# Fitting a helical minibinder to a chalcone isomerase domain

The target is a chalcone isomerase domain-containing protein from Oceanospirillaceae.

Target sequence: MKKIALLMSLTLYISVAASSETQPDCPMNIQPLNLSGKAASYENFDHEKAEHLVRFDNGDLLLVRYNSVCELGIDITFLSEKGLNDRESRKNTAAWLISLFRNYEEFNQYIDQALQNSPVLENQSFLLSIPDEYSDEEHIVSLTDISVSDGFQSALFKHVMTYSWLPPSDG

Starting binder sequence: RKEYYKKNIEEALEDLEKLEPEYGDEKYQEILDKIREALEIIDENEDEDDDDEDFLNFMVNASANAQSARYMLYILAQQ

The two are predicted to dock like this:
Amino acid sequence: MKKIALLMSLTLYISVAASSETQPDCPMNIQPLNLSGKAASYENFDHEKAEHLVRFDNGDLLLVRYNSVCELGIDITFLSEKGLNDRESRKNTAAWLISLFRNYEEFNQYIDQALQNSPVLENQSFLLSIPDEYSDEEHIVSLTDISVSDGFQSALFKHVMTYSWLPPSDG
Amino acid sequence: RKEYYKKNIEEALEDLEKLEPEYGDEKYQEILDKIREALEIIDENEDEDDDDEDFLNFMVNASANAQSARYMLYILAQQ
């Protein structure tokens, strides 16, 4: 009598179940976003497009797009007026965006080392490709000065950083 | 690479065109025209094997600009 219900509850709290499904690596769960302690004034998830949209209190915007059938790719766009003005901010933001795709200790250490060693982060505009440690895929980070004096975008934002996880070119 | 960014830009343009009747001012049309020009450039290079970092950077920037425009209109539509 006393032993049945408690044991079932206990096994559900261990995250072992997250890794025991079939061989296709389709992450089926869309996780809550880790906003890294940033205060958000608006947050929405569009189920039909598989997109998170976040507006932060300081006016910054984040869009996270998933492949809704199978997470074969992720495309993250972060727009900021002033939040990407120095190397440390660019490094920390890139690490944060990448962590929205994958966030575990060994991966984080690899990404942090790759970003620390990347001289392009000194620039206000760049493209950075980080090869994945265990696959032939790549992590692409870009920083673009939105060209910008002419559009309604330039009234609110100056810089856009993106993260994309891409399959190999010939794949 | 080309197919991925082309698809991203086309999806952003499709969403932007759906919103045009509600937000069609001169700057909006100018942004649409720039996105269409980027797609034409990508199409003109569709058959070339392009490992050039400058072309990759062009495609990444065009995709980022297109998605940024879609974001801003999406936020304005929420008001």

Every structure and effect described here comes from prediction, and no binding has been measured.

## Helix 3 and the target's strands

The first design swaps Ala64→Ile in the binder's third helix and is predicted to diminish binding. The alanine rests against target Val160, on a strand, whereas with isoleucine the complex cannot be placed reliably. A branched, nonpolar side chain may fit poorly beside the target's polar Ser142, Thr144 and Thr162, though the uncertain structure leaves this open. Alanine stays.

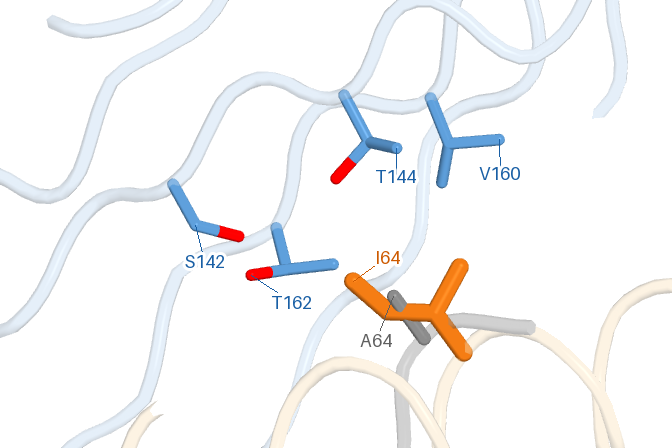
Ala64→Ile near target Ser142, Thr144, Val160 and Thr162, with the old side chain in gray, the new one in orange and target residues in blue. Dashes in these pictures mark polar contacts in a single prediction; the description keeps to bonds found in a majority of the models.

With Arg70→Lys, further along the same helix, predicted affinity is essentially unchanged. Either side chain forms a salt bridge with target Glu51 while lying near the positive Lys49 and Arg65. Keeping the charge apparently preserves this mix of attraction and repulsion, and the swap is not adopted.

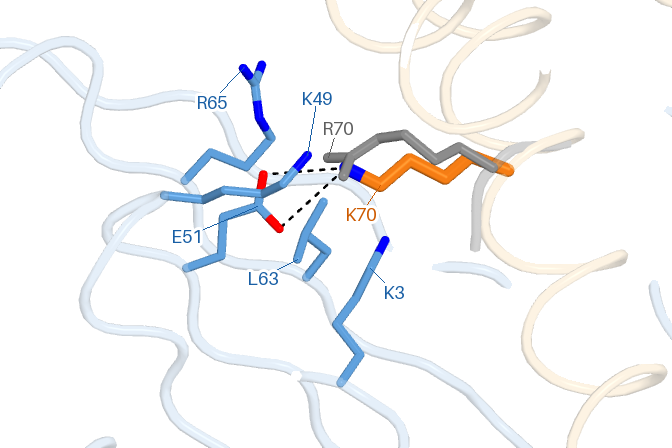
Arg70→Lys beside target Lys49, Glu51 and Arg65.

Ser68→Ala, also in helix 3, leaves predicted binding about where it is. Both small residues lean on target Leu79, suggesting that the serine hydroxyl contributes little here. Nearby, binder Tyr71 trades its contact with Leu79 for a hydrogen bond to target Glu51. The starting sequence remains the best design so far.

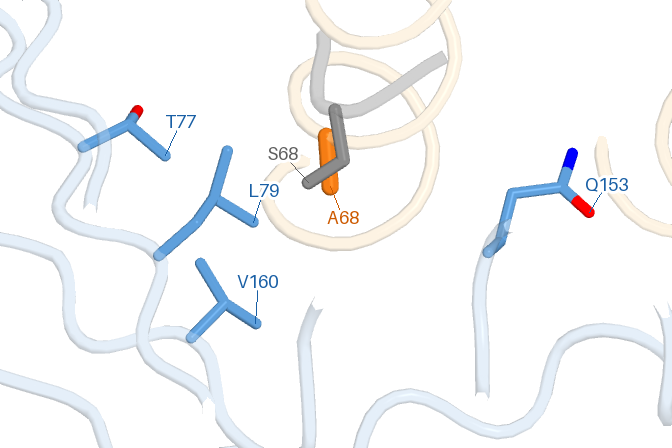
Ser68→Ala with target Thr77, Leu79 and Val160.

The next design carries Ala64→Asn, which is predicted to boost binding. Asparagine retains alanine's contact with target Val160, settles against Thr144, and hydrogen-bonds to both Ser142 and Thr144. An amide can donate and accept hydrogen bonds, so it plausibly suits this hydroxyl-rich surface better than either alanine or isoleucine. Although binder Asn8 loses its hydrogen bond to target Asp75, this becomes the best design so far.

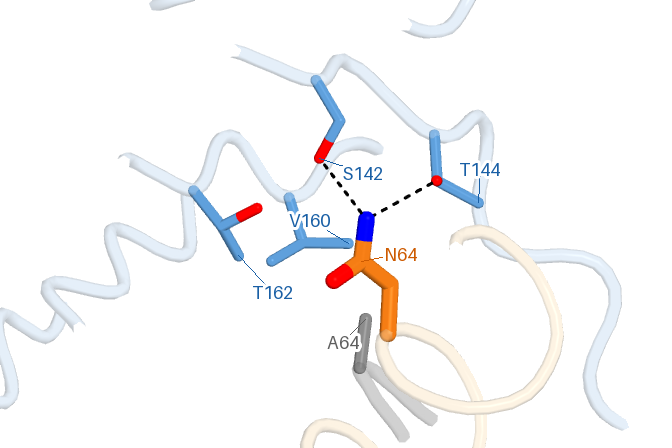
Ala64→Asn among target Ser142, Thr144, Val160 and Thr162.

## Across the three helices

When Arg1→Lys, Asn8→Arg and Lys34→Leu are made together, predicted affinity is higher. At the binder's N-terminus, a salt bridge to target Glu138 gives way to packing against Ile140. In helix 1, Arg8 replaces a hydrogen bond to target Arg65 with a salt bridge to Asp75, although it now sits near Arg65's like charge.

In helix 2, where the lysine has no lasting partner, Leu34 covers Gly151 and Phe152 in a target loop, a natural setting for a nonpolar side chain. The binder also shifts, bringing its Asn65 and Ala69 against Phe152. No single swap can be credited, and all three are carried forward.

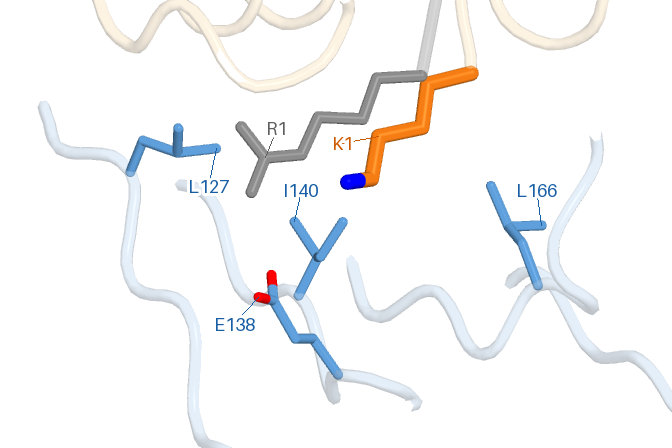
Arg1→Lys near target Glu138, Ile140 and Leu166.

Asn57→Asp, early in helix 3, makes no appreciable difference to predicted affinity. The asparagine only grazes target Phe126 and Leu127, and the aspartate makes no sustained contact. The position seems too peripheral for the added charge to matter, and asparagine is retained.

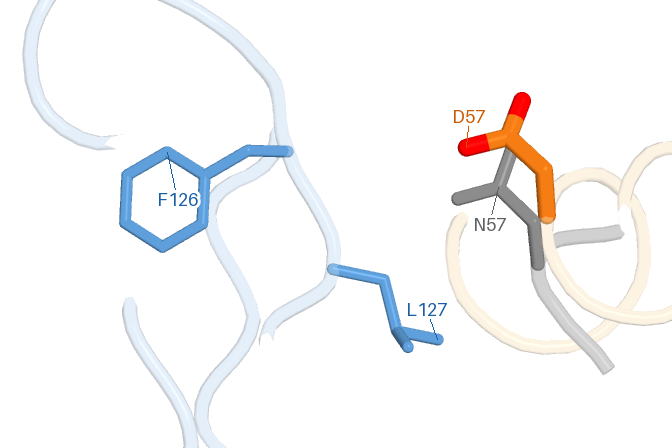
Asn57→Asp beside target Phe126 and Leu127.

Combining Glu22→Trp, Asn64→Leu and Tyr71→Trp is predicted to diminish binding sharply. No dependable bound arrangement emerges, so any explanation is tentative. Glu22, in helix 1, has no regular partner to lose, but leucine cannot reproduce Asn64's hydrogen bonds. Tryptophan may also be too bulky for the spot where Tyr71 lies on target Leu61, Leu63 and Leu79. All three swaps are dropped.

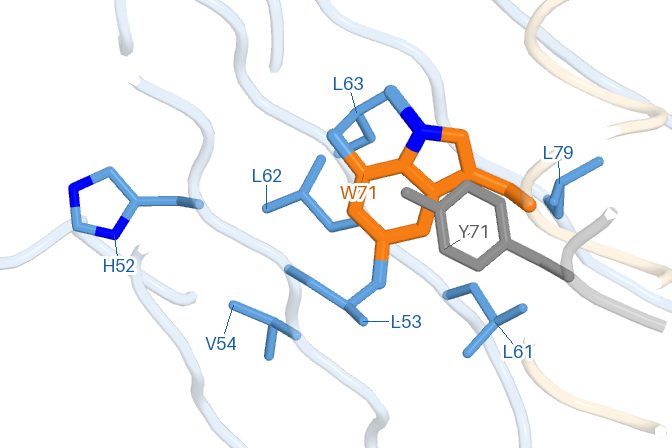
Tyr71→Trp with target Leu53, Leu61, Leu63 and Leu79.

For a design with Glu22→Leu, Ala69→Ile and Tyr74→Asp, predicted affinity is much lower. Binder positions 22 and 74 lack persistent target contacts both before and after. At position 69 in helix 3, alanine touches target Phe152, while isoleucine meets Val148 instead. The binder moves, and its Asn65 loses both Phe152 and a hydrogen bond to target Ser149. Extra bulk may disturb the fit against this loop, but the swaps cannot be separated, and none is kept.

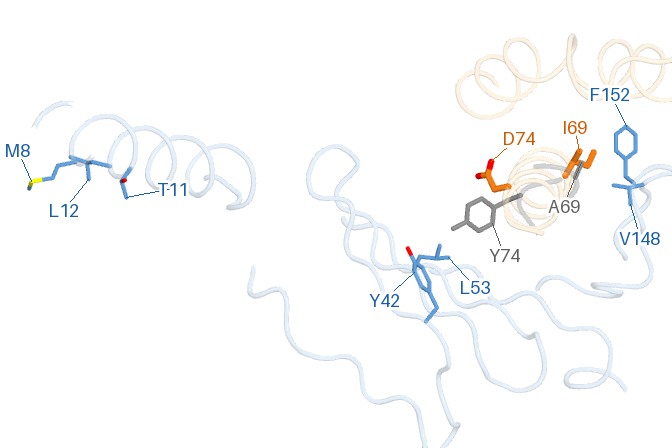
Ala69→Ile and Tyr74→Asp, with target residues including Tyr42, Leu53, Val148 and Phe152.

The set Lys1→Arg, Ile35→Val and Ile75→Leu is predicted to diminish binding. Arg1 regains the salt bridge with target Glu138 in place of the Ile140 contact. In helix 2, the shorter Val35 no longer holds target Phe152. Near the end of helix 3, Leu75 keeps target Arg55 and Phe157 but lets go of Leu156. These conservative swaps may together loosen the nonpolar packing, and the best design so far stands.

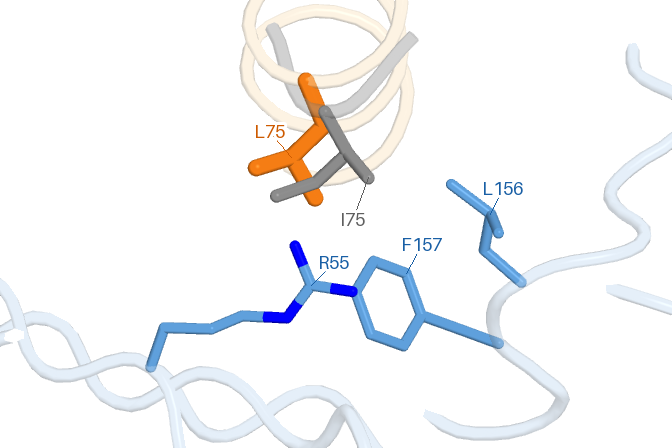
Ile75→Leu against target Arg55, Leu156 and Phe157.

## The target loop around Phe152

Met72→Glu, in helix 3, is predicted to boost binding. In the best design so far, methionine merely brushes target Leu156 and Phe157. Glutamate hydrogen-bonds to Ser154 and the backbone of Ala155, while lying against Ser154 and Leu156. Loops often expose backbone groups that need partners, and a carboxylate at this reach appears to supply one. Binder Ala69 loses touch with target Phe152, but the swap is carried forward.

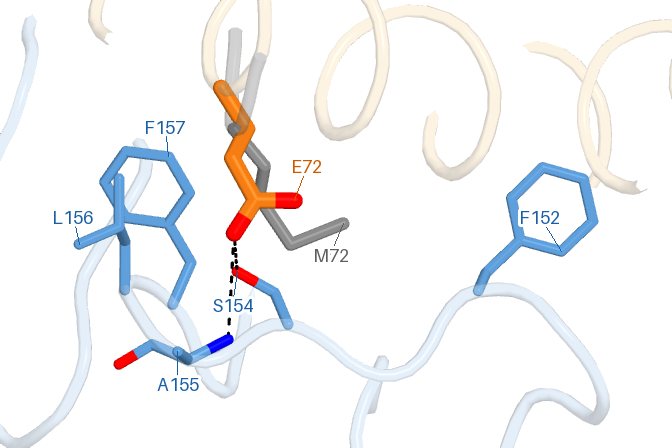
Met72→Glu beside target Ser154, Ala155, Leu156 and Phe157.

Predicted affinity is lower with Tyr5→Phe, Ile31→Ala and Asn57→Asp. Binder Tyr5, in helix 1, and Asn57 make only glancing contacts, which their replacements do not sustain. In helix 2, Ala31 still touches target Phe152, as isoleucine does, but binder Leu34 and Ile35 lose the ring while Lys27 and Tyr28 pick it up. Since Asn57→Asp alone is neutral in an earlier design, the rearranged packing is a reasonable, unproven suspect. The set is discarded.

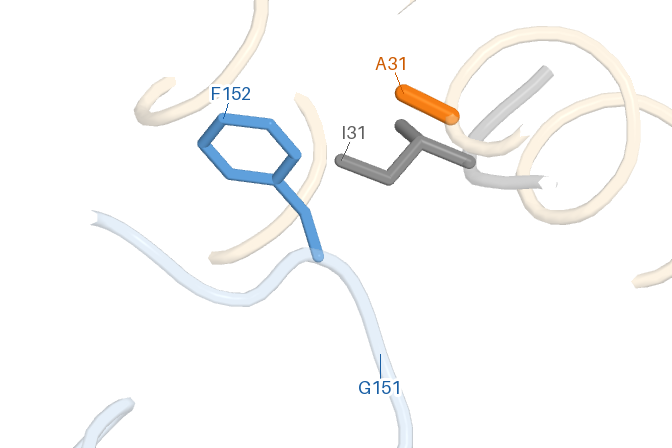
Ile31→Ala next to target Gly151 and Phe152.

Three swaps in helix 3, Asn65→Ile, Ser68→Ala and Ile75→Leu, are together predicted to diminish binding. Ile65 still meets target Phe152 but cannot make asparagine's hydrogen bond to Ser149. Ser68 by now rests on target Ile146, which Ala68 only skims, and Leu75 keeps Arg55 and Leu156 but loses Phe157. Binder Leu34 and Ile35 again leave Phe152. The cost could lie in any of these changes, and none is adopted.

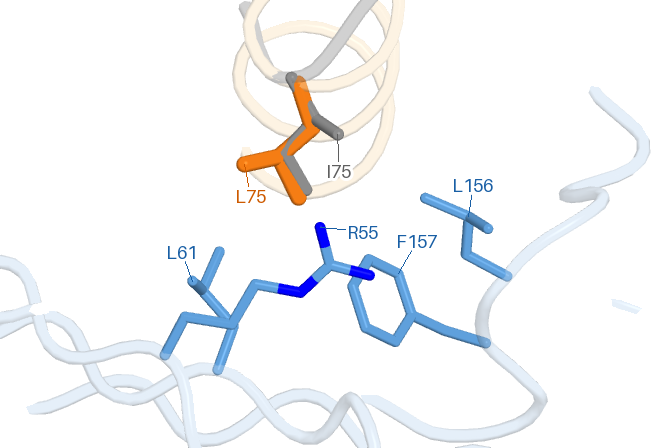
Ile75→Leu with target Arg55, Leu61, Leu156 and Phe157.

## The middle of helix 3, between strands and loop

The design with Asn64→Gln has a far lower predicted affinity. Like Asn64 in the best design so far, glutamine hydrogen-bonds to target Ser142, Thr144 and Thr162, so missing bonds do not explain the result. Its packing moves from Thr144 to Thr162, with Val160 retained. Elsewhere, binder Ser68 leaves target Ile146, and Leu34 and Ile35 leave Phe152. The extra methylene may allow the same bonds only at the expense of the surrounding fit. Asparagine stays.

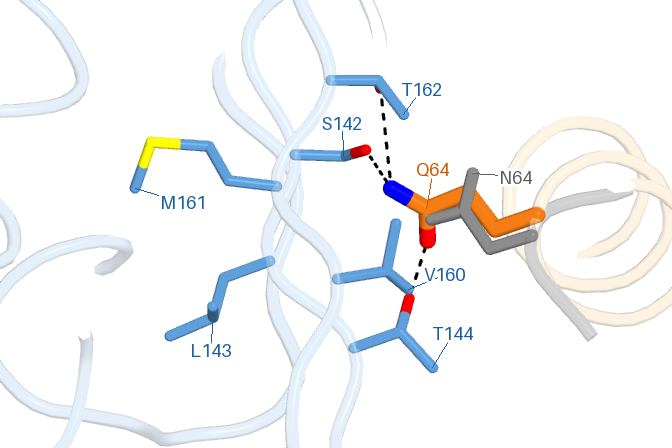
Asn64→Gln among target Ser142, Thr144, Val160 and Thr162.

Glu72→Asn is predicted to diminish binding greatly. The shorter, neutral side chain touches target Phe157, giving up glutamate's hydrogen bonds to Ser154 and Ala155 and its contact with Leu156. Binder Lys27 also loses a hydrogen bond to the backbone of target Gln153. Polarity alone seems insufficient to hold this loop, and glutamate is retained.

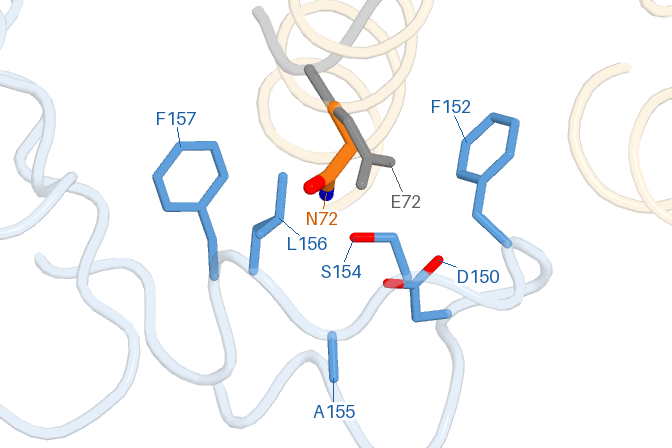
Glu72→Asn near target Ser154, Ala155, Leu156 and Phe157.

With Asn64→Ala, a return to the starting residue, predicted affinity is much lower. The methyl group forms none of the amide's hydrogen bonds and scarcely reaches target Val160 and Thr162. The binder shifts, losing the same contacts with target Ile146 and Phe152 as in the glutamine design. Asn64, which is kept, thus appears to help position the whole binder.

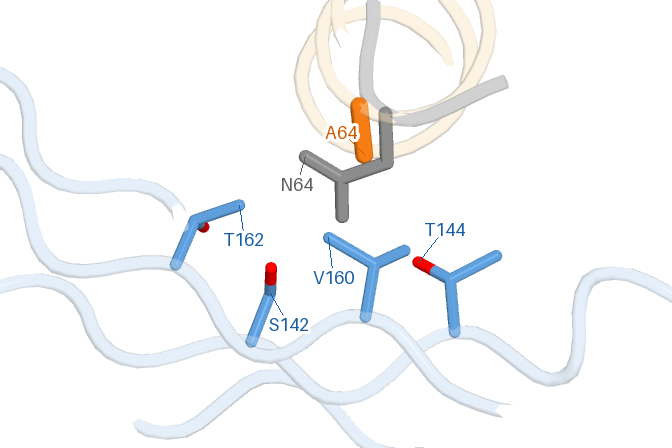
Asn64→Ala with target Ser142, Thr144, Val160 and Thr162.

Glu72→Asp is predicted to diminish binding, though less than asparagine at this position. Aspartate preserves the hydrogen bond to target Ser154 and the contact with Leu156, but loses the packing against Ser154 and the bond to the Ala155 backbone. The comparison suggests that the carboxylate helps and that glutamate's length lets it engage the loop fully. The swap is set aside.

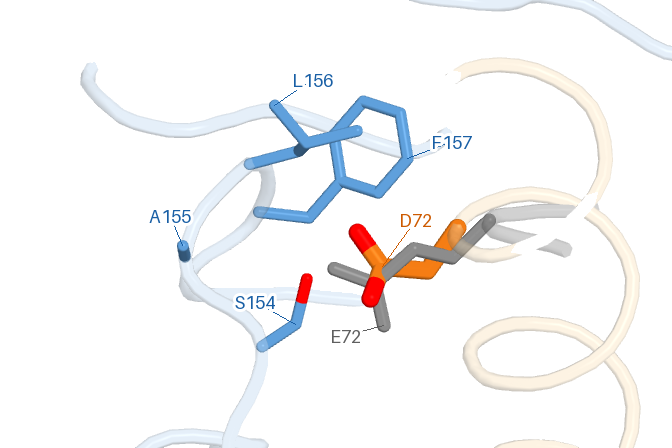
Glu72→Asp beside target Ser154, Ala155 and Leu156.

On its own, Asn65→Ile gives a lower predicted affinity. Asparagine hydrogen-bonds to target Ser149 and lies against Phe152, whereas isoleucine here only flanks Thr144 and Ile146. Binder Leu34 and Ile35 lose Phe152 as well. The polar link may steady the loop for helix 2, and its loss could account for the earlier combined design containing this swap. Asn65 remains.

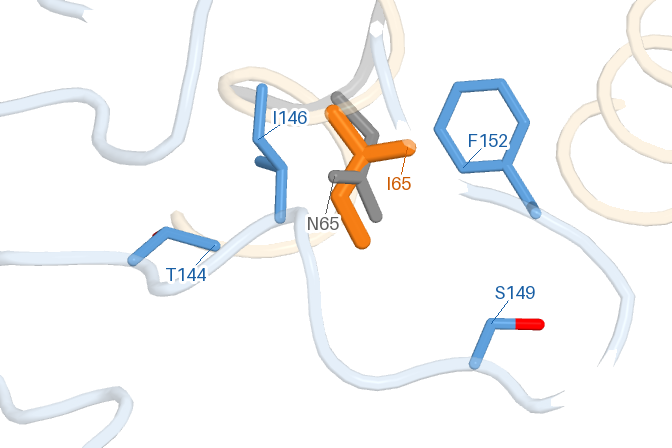
Asn65→Ile with target Thr144, Ile146, Ser149 and Phe152.

## The interface as a whole

The best design overall carries Arg1→Lys, Asn8→Arg, Lys34→Leu, Ala64→Asn and Met72→Glu. Its predicted affinity is far higher than that of the starting binder, and its interface is modelled with confidence.

Final binder sequence: KKEYYKKRIEEALEDLEKLEPEYGDEKYQEILDLIREALEIIDENEDEDDDDEDFLNFMVNASNNAQSARYELYILAQQ

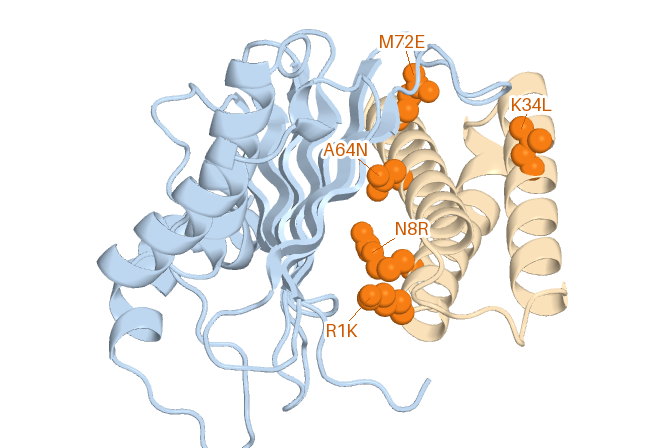
The final complex, with the target in pale blue, the binder in pale orange and side chains that differ from the start as orange spheres.

The predictions favor polar side chains of the right length along helix 3. Binder position 64 prefers asparagine, facing target Ser142, Thr144 and Thr162. Position 72 prefers glutamate, reaching target Ser154 and the Ala155 backbone, and position 65 prefers asparagine to isoleucine beside target Ser149.

They also favor nonpolar cover for target Phe152 from binder Ile31, Leu34 and Ile35, and for the target's leucine-rich surface from Tyr71 and Ile75. At the edge, binder Lys1 and Arg8 pair with target Glu138 and Asp75. These preferences are less certain, because the positions change only in combinations.

By the same predictions, the things to avoid are nonpolar or longer side chains at position 64, shorter or neutral ones at 72, and swaps that draw Leu34 and Ile35 away from target Phe152. Conservative single swaps at 57, 68 and 70 offer no predicted gain where they are tried.